The site on this bacterial family 2 glycosyltransferase is a mostly helical surface rich in leucine, isoleucine and aromatic side chains, interrupted by a few polar and basic groups. Nonpolar surfaces gain from being shielded from water, but their contacts have little directional preference. The chemical problem is to cover this one in a single, well-defined orientation without stranding polar groups underneath.

Target sequence: MKISVCIIAYNEEKNIAAAVETVAWADEILVVDSGSTDQTREIAELHGAKIIVQKWLGFAKQKQFAVDKAEHNWVLSLDADERISTKLRYEIQHLKLVSGKDLADGYKLPRLSFYMNRPIRHGSWYPDWQLRFFNRTKGAWKNVLIHESFQMETGARVEKLTGDILHYSIENAAHHHKIIGERYAPLAARQMFEGGRQTTPLKIMTAGLTTFLQTYILKVGFLDGLPGFVIARFAAHHAFLKHLFLWEMQRTGKCETPRAEHEIEKQKQTTEAKTKIQNPKSKM

The starting design is a helical minibinder of 87 residues: SDEELLAVLDELTEVLKELAPLLAKFSKKSSDEEFEKQYKKFEKIAYEILELIAEAEAEDDDIDIKAVEKFIKEIEDFIEEIEEKLN

Co-folded model of the target and the binder:
């Protein structure tokens, strides 16, 4: 079995070296760059990646473009801010020795996110199963709701590996707070509203509490220390905002984003879509 | 009243926030067996709280404020027990 690693990237000069280095064992490393203005391409090429420049097509289509340009049918898809663990490397290298009948068509890999410089192994963030190692002839990247995923064809066999994809998506608490308030909560509320979902004043009052209980206590987020607590507090805030925004949409019958936020996001998507092609929080 | 309900839900939230770091600290300082024993006591309370809220939501009913006050006291007693074991 020969393996192509596919990475999509835009302005990831700080992350791309580490990503490529953890997959140096692959038979091909392909980086599809959406027009980076920093050192992303130069650093990736220095570390042994083949570079293709391709204008941004959207997350699913960009990832599918990378898969289509790969030399080999077995593909490991990574984001530019991800790396593979040593355990995952050995598991994949072992699969190169497995006979065809014992080989699945695709493999889900757990993604381990870091927050406040600690691995987050509990709460709602782990395990985060990602179908990232697959036979490309058995599926395709598609949009599912507001995220993209590789969808296997009917009847394909999918198994799980235990080694982690390492994910470094959240810079700091201010960044986390901003993304929840400006992107995640409004988008989730919009999706719920367009789907005919309704909320109530009681739900607004309880959503934060129930989410905190579920994440921090029942999913043992407290085992992740202070980062686990902060994550649970932000998850509670996200749930509260989502229901509050949905309730407002119900009362007005309108699904509006604030004009300034909408225009900023629209301008950023045209120019900065290239810097946000690996938006860590939208994939969670 | 809605004001009364908000006040008790806020109080419940505050005691849960107080308990949370104590559980994290206790998990590091206690044996796995001792931690599991104490955690199971609270896990039962957490499920009862979620059930109370889910039943009220499903029937479009008010939450029983006296039941919430009972949960608050149970959590406060549990906090005291954990604090004593940490000292």
């Amino acid at each position: 079995m020969k393996i192509s690693v596919c990475i999509i990237a835009y302005n990831e000069e700080k992350n791309i070296a580490a990503a490529v280095e953890t997959v140096a064992w692959a038979d091909e490393i392909l980086v599809v760059d959406s027009g980076s203005t920093d050192q992303t391409r130069e650093i990736a090429e220095l570390h042994g990646a083949k570079i293709i420049v391709q204008k941004w097509l959207g997350f699913a289509k960009q990832k599918q473009f990378a898969v289509d340009k790969a030399e080999h049918n077995w593909v490991l898809s990574l984001d530019a801010d991800e790396r593979i663990s040593t355990k995952l490397r050995y598991e994949i290298q072992h699969l190169k020795l497995v006979s065809g009948k014992d080989l699945a068509d695709g493999y889900k890999l757990p993604r381990l996110s870091f927050y406040m410089n600690r691995p987050i192994r509990h709460g709602s963030w782990y395990p985060d199963w990602q179908l990232r190692f697959f036979n490309r002839t058995k599926g395709a990247w598609k949009n599912v709701l507001i995220h993209e995923s590789f969808q296997m064809e009917t009847g394909a066999r999918v198994e799980k590996l235990t080694g982690d994809i390492l994910h470094y998506s959240i810079e700091n608490a201010a960044h986390h707070h901003k993304i929840i308030g400006e992107r995640y909560a409004p988008l989730a509320a919009r999706q719920m509203f367009e789907g005919g979902r309704q909320t109530t004043p009681l739900k607004i009052m309880t959503a934060g509490l129930t989410t905190f209980l579920q994440t921090y206590i029942l999913k043992v987020g407290f085992l992740d220390g202070l980062p686990g607590f902060v994550i649970a507090r932000f998850a509670a805030h996200h749930a509260f905002l989502k229901h509050l925004f949905l309730w407002e949409m119900q009362r007005t019958g309108k699904c509006e984003t604030p004009r300034a936020e909408h225009e900023i996001e629209k301008q950023k998507q045209t120019t900065e879509a290239k810097t946000k092609i690996q938006n860590p929080k939208s994939k969670m | 009243s809605d004001e009364e309900l908000l006040a008790v839900l806020d109080e419940l939230t505050e005691v849960l926030k107080e308990l949370a770091p104590l559980l994290a600290k206790f998990s590091k300082k206690s044996s796995d067996e001792e931690f599991e024993k104490q955690y199971k006591k609270f896990e039962k309370i957490a499920y009862e709280i979620l059930e109370l809220i889910a039943e009220a939501e499903a029937e479009d009913d008010d939450i029983d404020i006296k039941a919430v006050e009972k949960f608050i006291k149970e959590i406060e007693d549990f906090i005291e027990e954990i604090e004593e074991k940490l000292n």

All structures and binding effects here are computed, so however plausible they look, they remain predictions without measurement. Each candidate is made from the incumbent, the best design so far, and compared with it. Residues numbered above 200 are the target's, and all others named are the binder's.

## Candidate 1: Leu9 and Lys17

Glutamine in place of both Leu9 and Lys17 is predicted to boost binding. On the binder's first helix, Leu9 only grazes Met205, Thr206 and Leu209, whereas Gln9 hydrogen-bonds to the Met205 backbone and rests against Leu209. Lys17 lies against the target's Arg233, putting two positive charges together, while neutral Gln17 meets Phe229 instead. Elsewhere, Asp2 and Leu5 reach Met205, Leu16 reaches Ile217, and Ala20 loses Phe229.

The new hydrogen bond and the relief of repulsion could each help, but their shares cannot be separated. Both mutations carry forward.

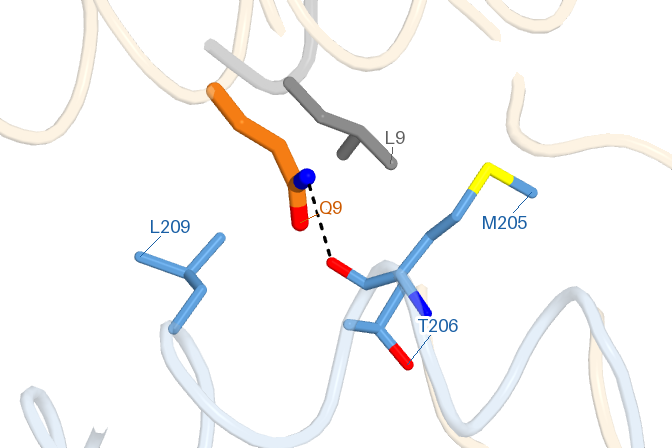
Glutamine (orange) in place of Leu9 (gray), with target residues Met205, Thr206 and Leu209 (blue). Here and below, any dashes link polar atoms that lie close in one sampled model; a bond that most other predictions lack is treated as absent in the text.

## Candidate 2: Leu23

Tryptophan in place of Leu23 brings a large predicted loss. Leu23, on the first helix, lies against the target's Phe222. With tryptophan the binder cannot be placed reliably, so there are no new contacts to interpret. The indole may be too bulky for a space that suits leucine. Leu23 stays.

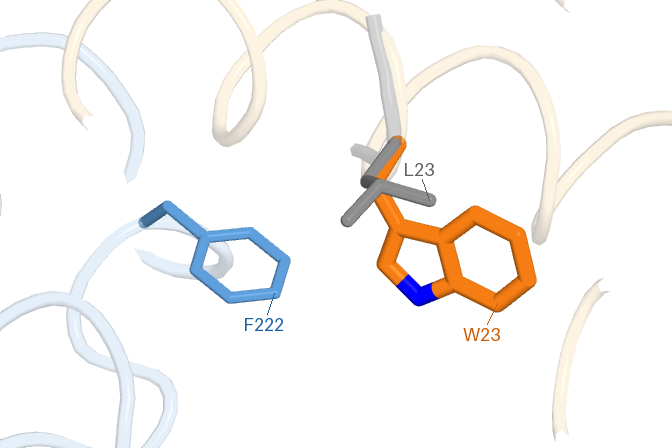
Tryptophan in place of Leu23 near the target's Phe222, with the variant laid onto the earlier design's pose.

## Candidate 3: Phe42

Tryptophan in place of Phe42 is computed to be strongly unfavorable. Either ring reaches from the second helix to the target's Ile217, but with tryptophan present, the binder's Leu16 loses its own contact with Ile217. The larger ring perhaps crowds the place where the two helices meet the target. The incumbent stands.

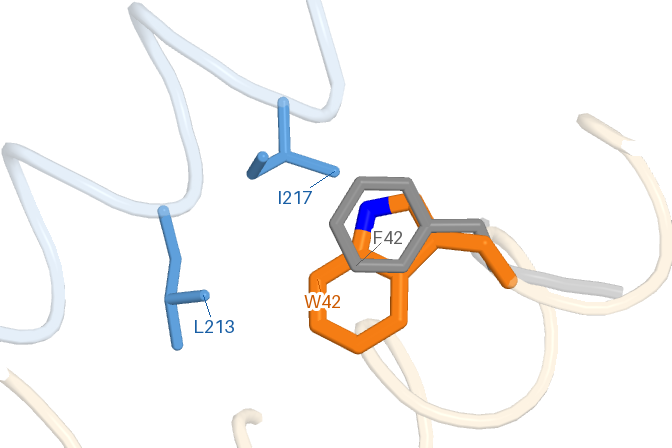
Tryptophan in place of Phe42, with the target's Leu213 and Ile217.

## Candidate 4: Gln9 and Glu57

Methionine in place of Gln9, together with leucine in place of Glu57, is predicted to diminish binding sharply. In the incumbent, Gln9 hydrogen-bonds to the Met205 backbone, while Glu57, on the second helix, hydrogen-bonds to Thr206 and lies against Leu202 and Lys203. The candidate has no dependable bound arrangement. Its nonpolar side chains cannot reproduce those bonds, which may help orient the binder, though neither mutation can be blamed individually. Both are dropped.

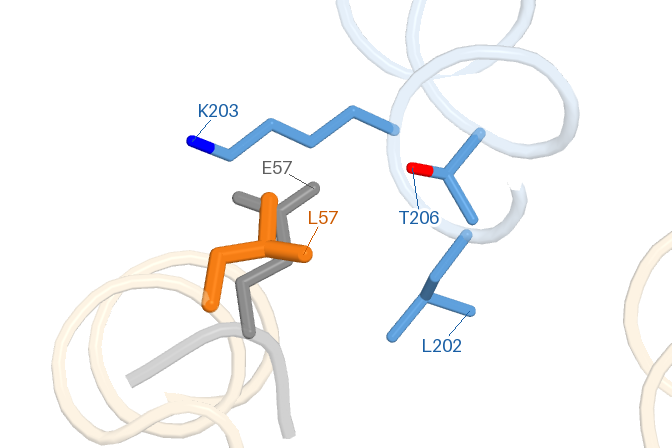
Leucine in place of Glu57, with the target's Leu202, Lys203 and Thr206.

## Candidate 5: Ala20

With glycine in place of Ala20, the predicted effect is positive. The first-helix alanine touches the target's Tyr216 and Phe222, which glycine only brushes. These contacts do not explain the gain, and glycine usually destabilizes a helix. Removing the methyl group might let neighboring side chains settle better. Gly20 joins the incumbent.

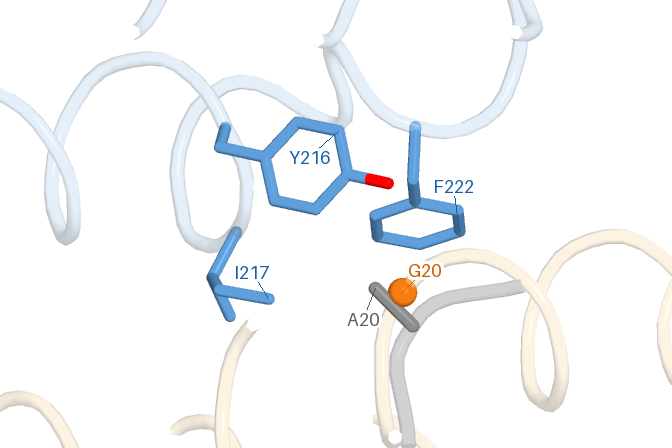
Glycine in place of Ala20, with the target's Tyr216, Ile217 and Phe222.

## Candidate 6: Phe42

Leucine in place of Phe42 gives a predicted gain. In the current incumbent, phenylalanine contacts both Leu213 and Ile217, and leucine keeps only Ile217. Taken with the tryptophan result, this suggests that a smaller, more adaptable hydrophobic side chain fits here better than a rigid ring, even though it touches less of the target. Leu42 is kept.

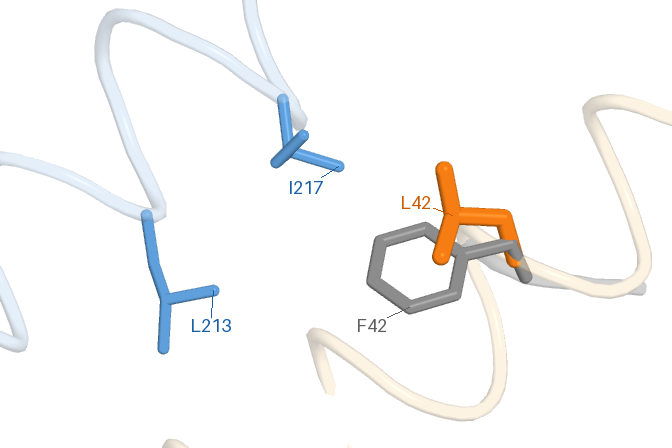
Leucine in place of Phe42, with the target's Leu213 and Ile217.

## Candidate 7: Asp2

Proline in place of Asp2 leaves predicted binding about the same. Both touch the target's Met205, although the binder's Leu50 loses contact with Gln214. Proline is often tolerated in the first turn of a helix, where its missing amide hydrogen is not needed, and that may apply here. Asp2 remains.

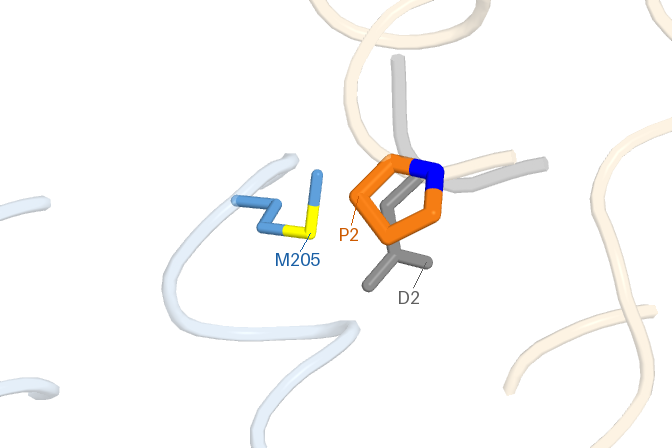
Proline in place of Asp2, beside the target's Met205.

## Candidate 8: Tyr39

Leucine in place of Tyr39 is computed to be neutral. From the second helix, tyrosine hydrogen-bonds to the backbone of Ile217 and Leu218 and leans on Val220 and Phe222. Leucine retains only Val220. The apparent loss costs surprisingly little, possibly because those bonds only just repay the cost of removing water from the polar groups. The incumbent keeps Tyr39.

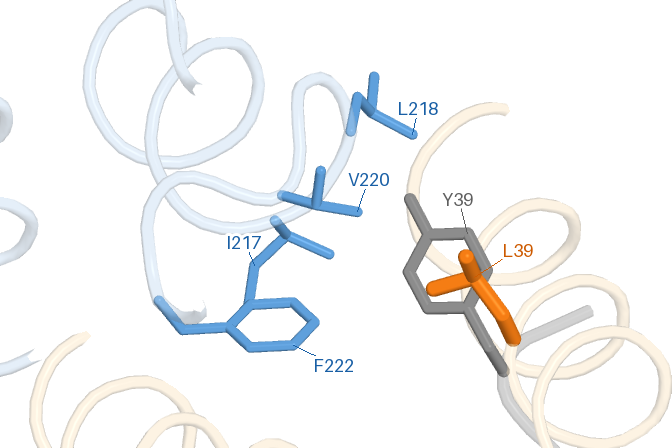
Leucine in place of Tyr39, with the target's Ile217, Leu218, Val220 and Phe222.

## Candidate 9: Leu5

For isoleucine in place of Leu5, the predicted effect is strongly negative. Leu5 rests on Met205, but Ile5 finds no lasting partner. Along the first helix, Leu6 loses Met205, Gln9 loses Leu209 and Leu16 loses Leu213, which the binder's Phe71 now touches. Isoleucine branches closer to the backbone than leucine, and that change of shape may shift how the whole helix sits. Leu5 is retained.

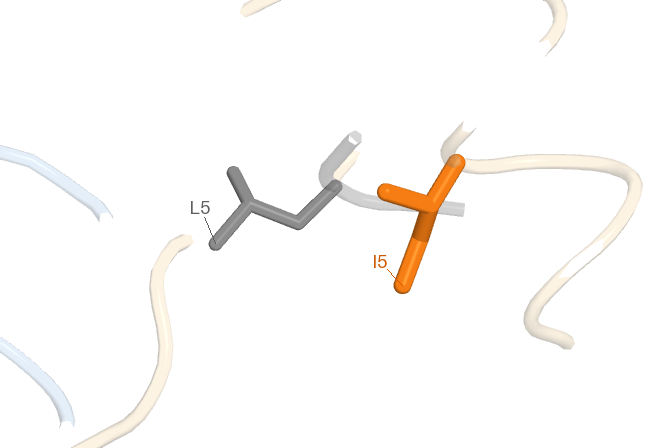
Isoleucine in place of Leu5, with the old binder laid onto the new pose and no target residue close enough to draw.

## Candidate 10: Asp32

Glutamate in place of Asp32 makes no appreciable difference to predicted binding. Neither acid holds a steady contact with the target from this second-helix position, so an extra methylene with the same charge probably has little to act on. The mutation is not adopted.

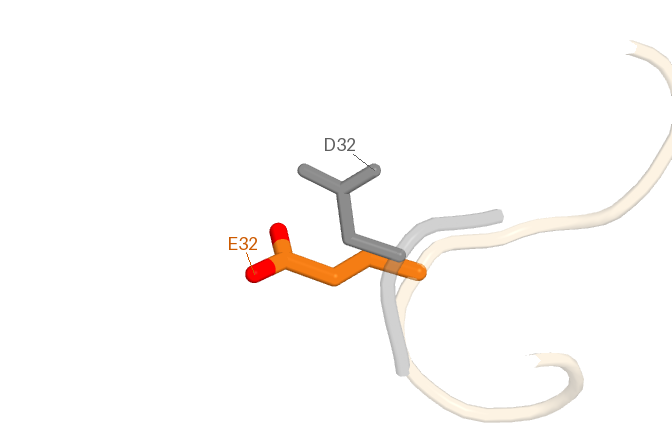
Glutamate in place of Asp32, with no target residue near enough to show.

## Candidate 11: Ala46

With isoleucine in place of Ala46, computed binding holds level. Alanine, in the middle of the second helix, touches Leu213 and Leu218, and isoleucine adds Ile217. Meanwhile Ile49 loses Leu213 and Leu50 loses Gln214, so the added bulk seems to trade one contact for others. Ala46 stays.

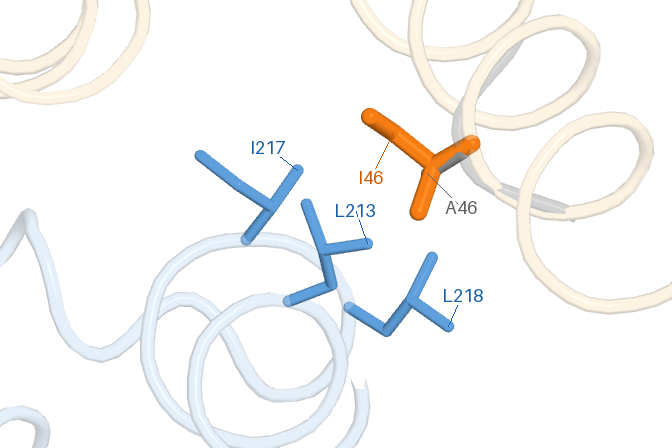
Isoleucine in place of Ala46, with the target's Leu213, Ile217 and Leu218.

## Candidate 12: Glu57

Glutamine in place of Glu57 is predicted to leave binding essentially unchanged. The amide gives up the salt bridge that Glu57 makes with Lys203 in this incumbent, but still lies against Leu202 and Lys203 and hydrogen-bonds to Thr206. Gln9 also gains a contact with Thr206. The charge therefore appears dispensable when the other interactions survive. The incumbent is unchanged.

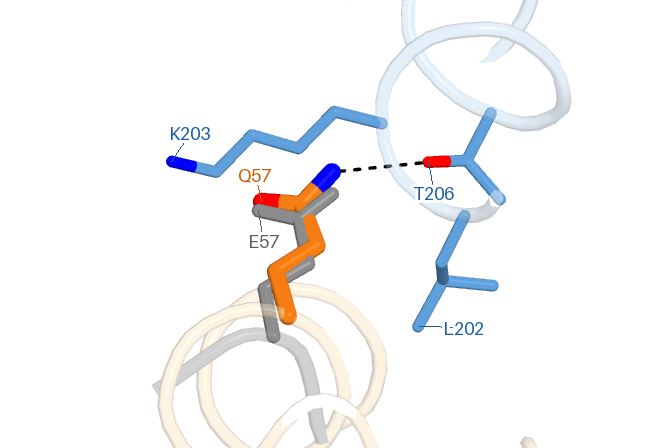
Glutamine in place of Glu57, with the target's Leu202, Lys203 and Thr206.

## Candidate 13: Gln9

Glutamate in place of Gln9 produces a large predicted loss. The hydrogen bond to the Met205 backbone and the contact with Leu209 both disappear. Asp2 and Leu6 also lose Met205 and Leu16 loses Leu213, while Tyr39 gains Ile217 and Phe71 gains Leu213.

Glutamine can donate a hydrogen bond to a backbone carbonyl. Charged glutamate has nearly the same shape but cannot donate, and it is costly to bury against nonpolar residues. Either difference could unseat this end of the helix. Gln9 is retained.

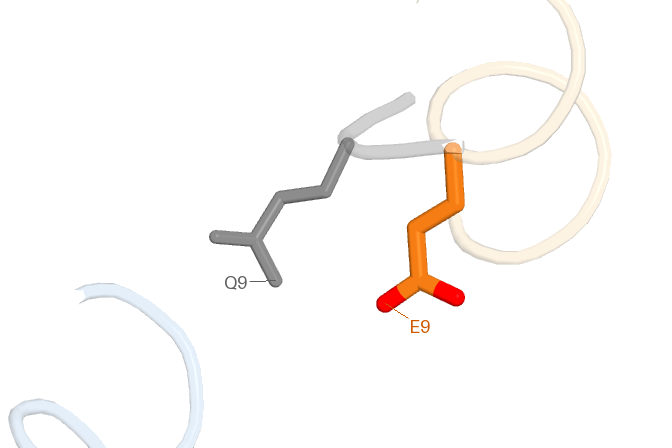
Glutamate in place of Gln9, with the old binder laid onto the new pose and no target residue within drawing range.

## Candidate 14: Glu43 and Glu57

Lysine in place of Glu43, paired with glutamine in place of Glu57, has a neutral predicted effect. At position 43 on the second helix, either side chain touches Leu218, which suggests that the contact relies on the carbon chain more than the charge. Gln57 again keeps the Thr206 hydrogen bond without the Lys203 salt bridge. Neither mutation carries forward.

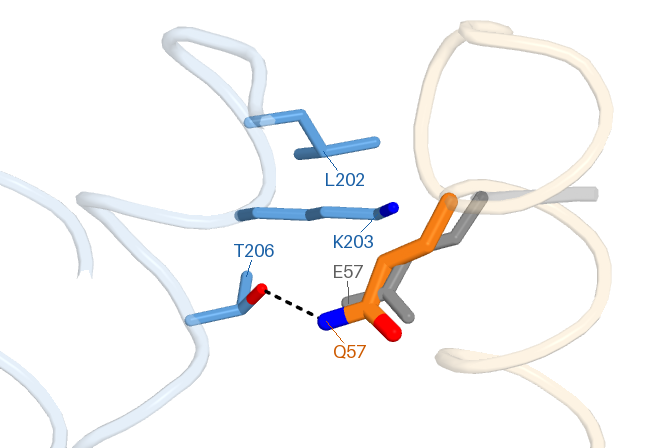
Glutamine in place of Glu57, beside the target's Leu202, Lys203 and Thr206.

## Candidate 15: Gln17 and Pro21

Threonine in place of Gln17 and isoleucine in place of Pro21 are together computed to be neither favorable nor unfavorable. Thr17 preserves the Phe229 contact, and Ile21, like proline, only skims Tyr216. Leu19 gains Ile217 and Ala24 gains Phe222, perhaps because the first helix adjusts without its proline, but no net benefit follows. Both mutations are set aside.

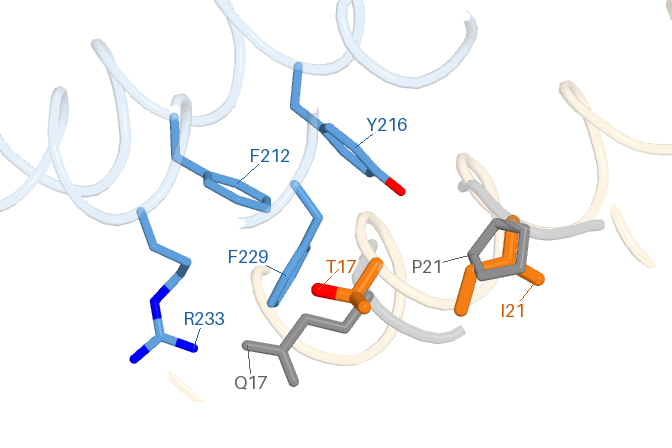
Threonine in place of Gln17 and isoleucine in place of Pro21, with the target's Phe212, Tyr216, Phe229 and Arg233.

## Candidate 16: Gln17

Isoleucine in place of Gln17 yields no clear predicted gain or loss. It touches the target's Phe229, as glutamine and threonine do, so this position seems to accept varied uncharged side chains. Gln17 remains.

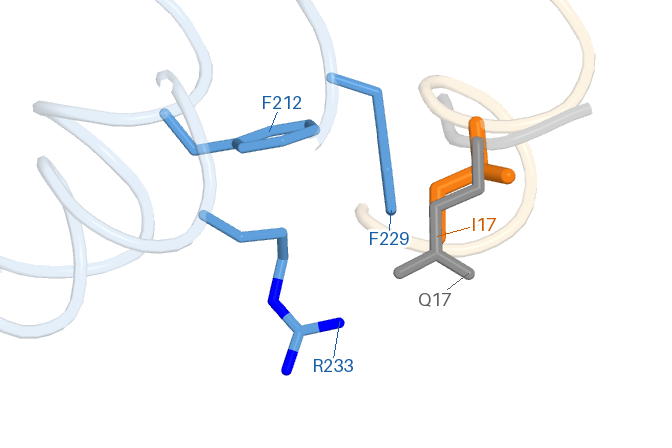
Isoleucine in place of Gln17, with the target's Phe212, Phe229 and Arg233.

## The resulting design

The best design is candidate 6, which carries glutamine in place of Leu9 and Lys17, glycine in place of Ala20 and leucine in place of Phe42. Its predicted gain over the start is large.

Final sequence: SDEELLAVQDELTEVLQELGPLLAKFSKKSSDEEFEKQYKKLEKIAYEILELIAEAEAEDDDIDIKAVEKFIKEIEDFIEEIEEKLN

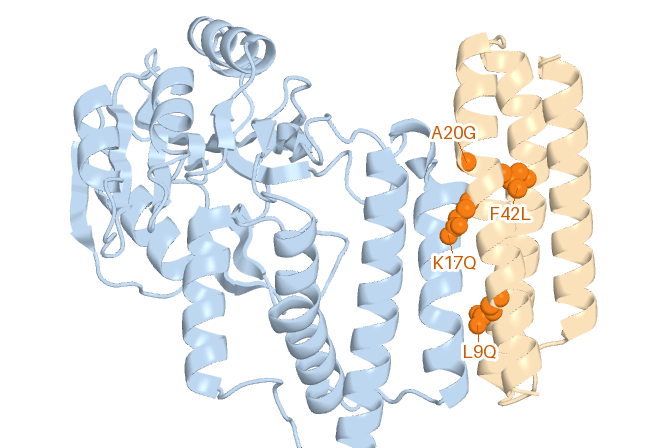
The whole final complex, with the target in pale blue, the binder in pale orange and side chains that differ from the start as orange spheres.

## What this target wants

The predictions favor a hydrophobic face spread over two helices. On the first, Leu5 and Leu6 cover the target's Met205, Leu12 meets Leu209, Leu16 spans Phe212, Leu213 and Ile217, and Leu23 meets Phe222. On the second, Phe35 and Tyr39 also meet Phe222, while Leu42, Ala46, Tyr47, Ile49, Leu50 and Ile53 cover the stretch from Thr206 to Leu218. Many of these are never mutated, so their importance rests on modelled contacts alone.

Fit appears to count for more than bulk: leucine is favored at positions 5, 23 and 42, and glycine at 20. Among polar positions, the predictions favor a neutral hydrogen-bond donor at 9 for the Met205 backbone, and accept glutamate or glutamine at 57 for Thr206. An uncharged residue seems to suit position 17, near Arg233.

The predictions disfavor tryptophan at 23 or 42, isoleucine at 5, glutamate at 9, and making 9 and 57 nonpolar together. Extra hydrophobic contacts do not by themselves improve computed binding.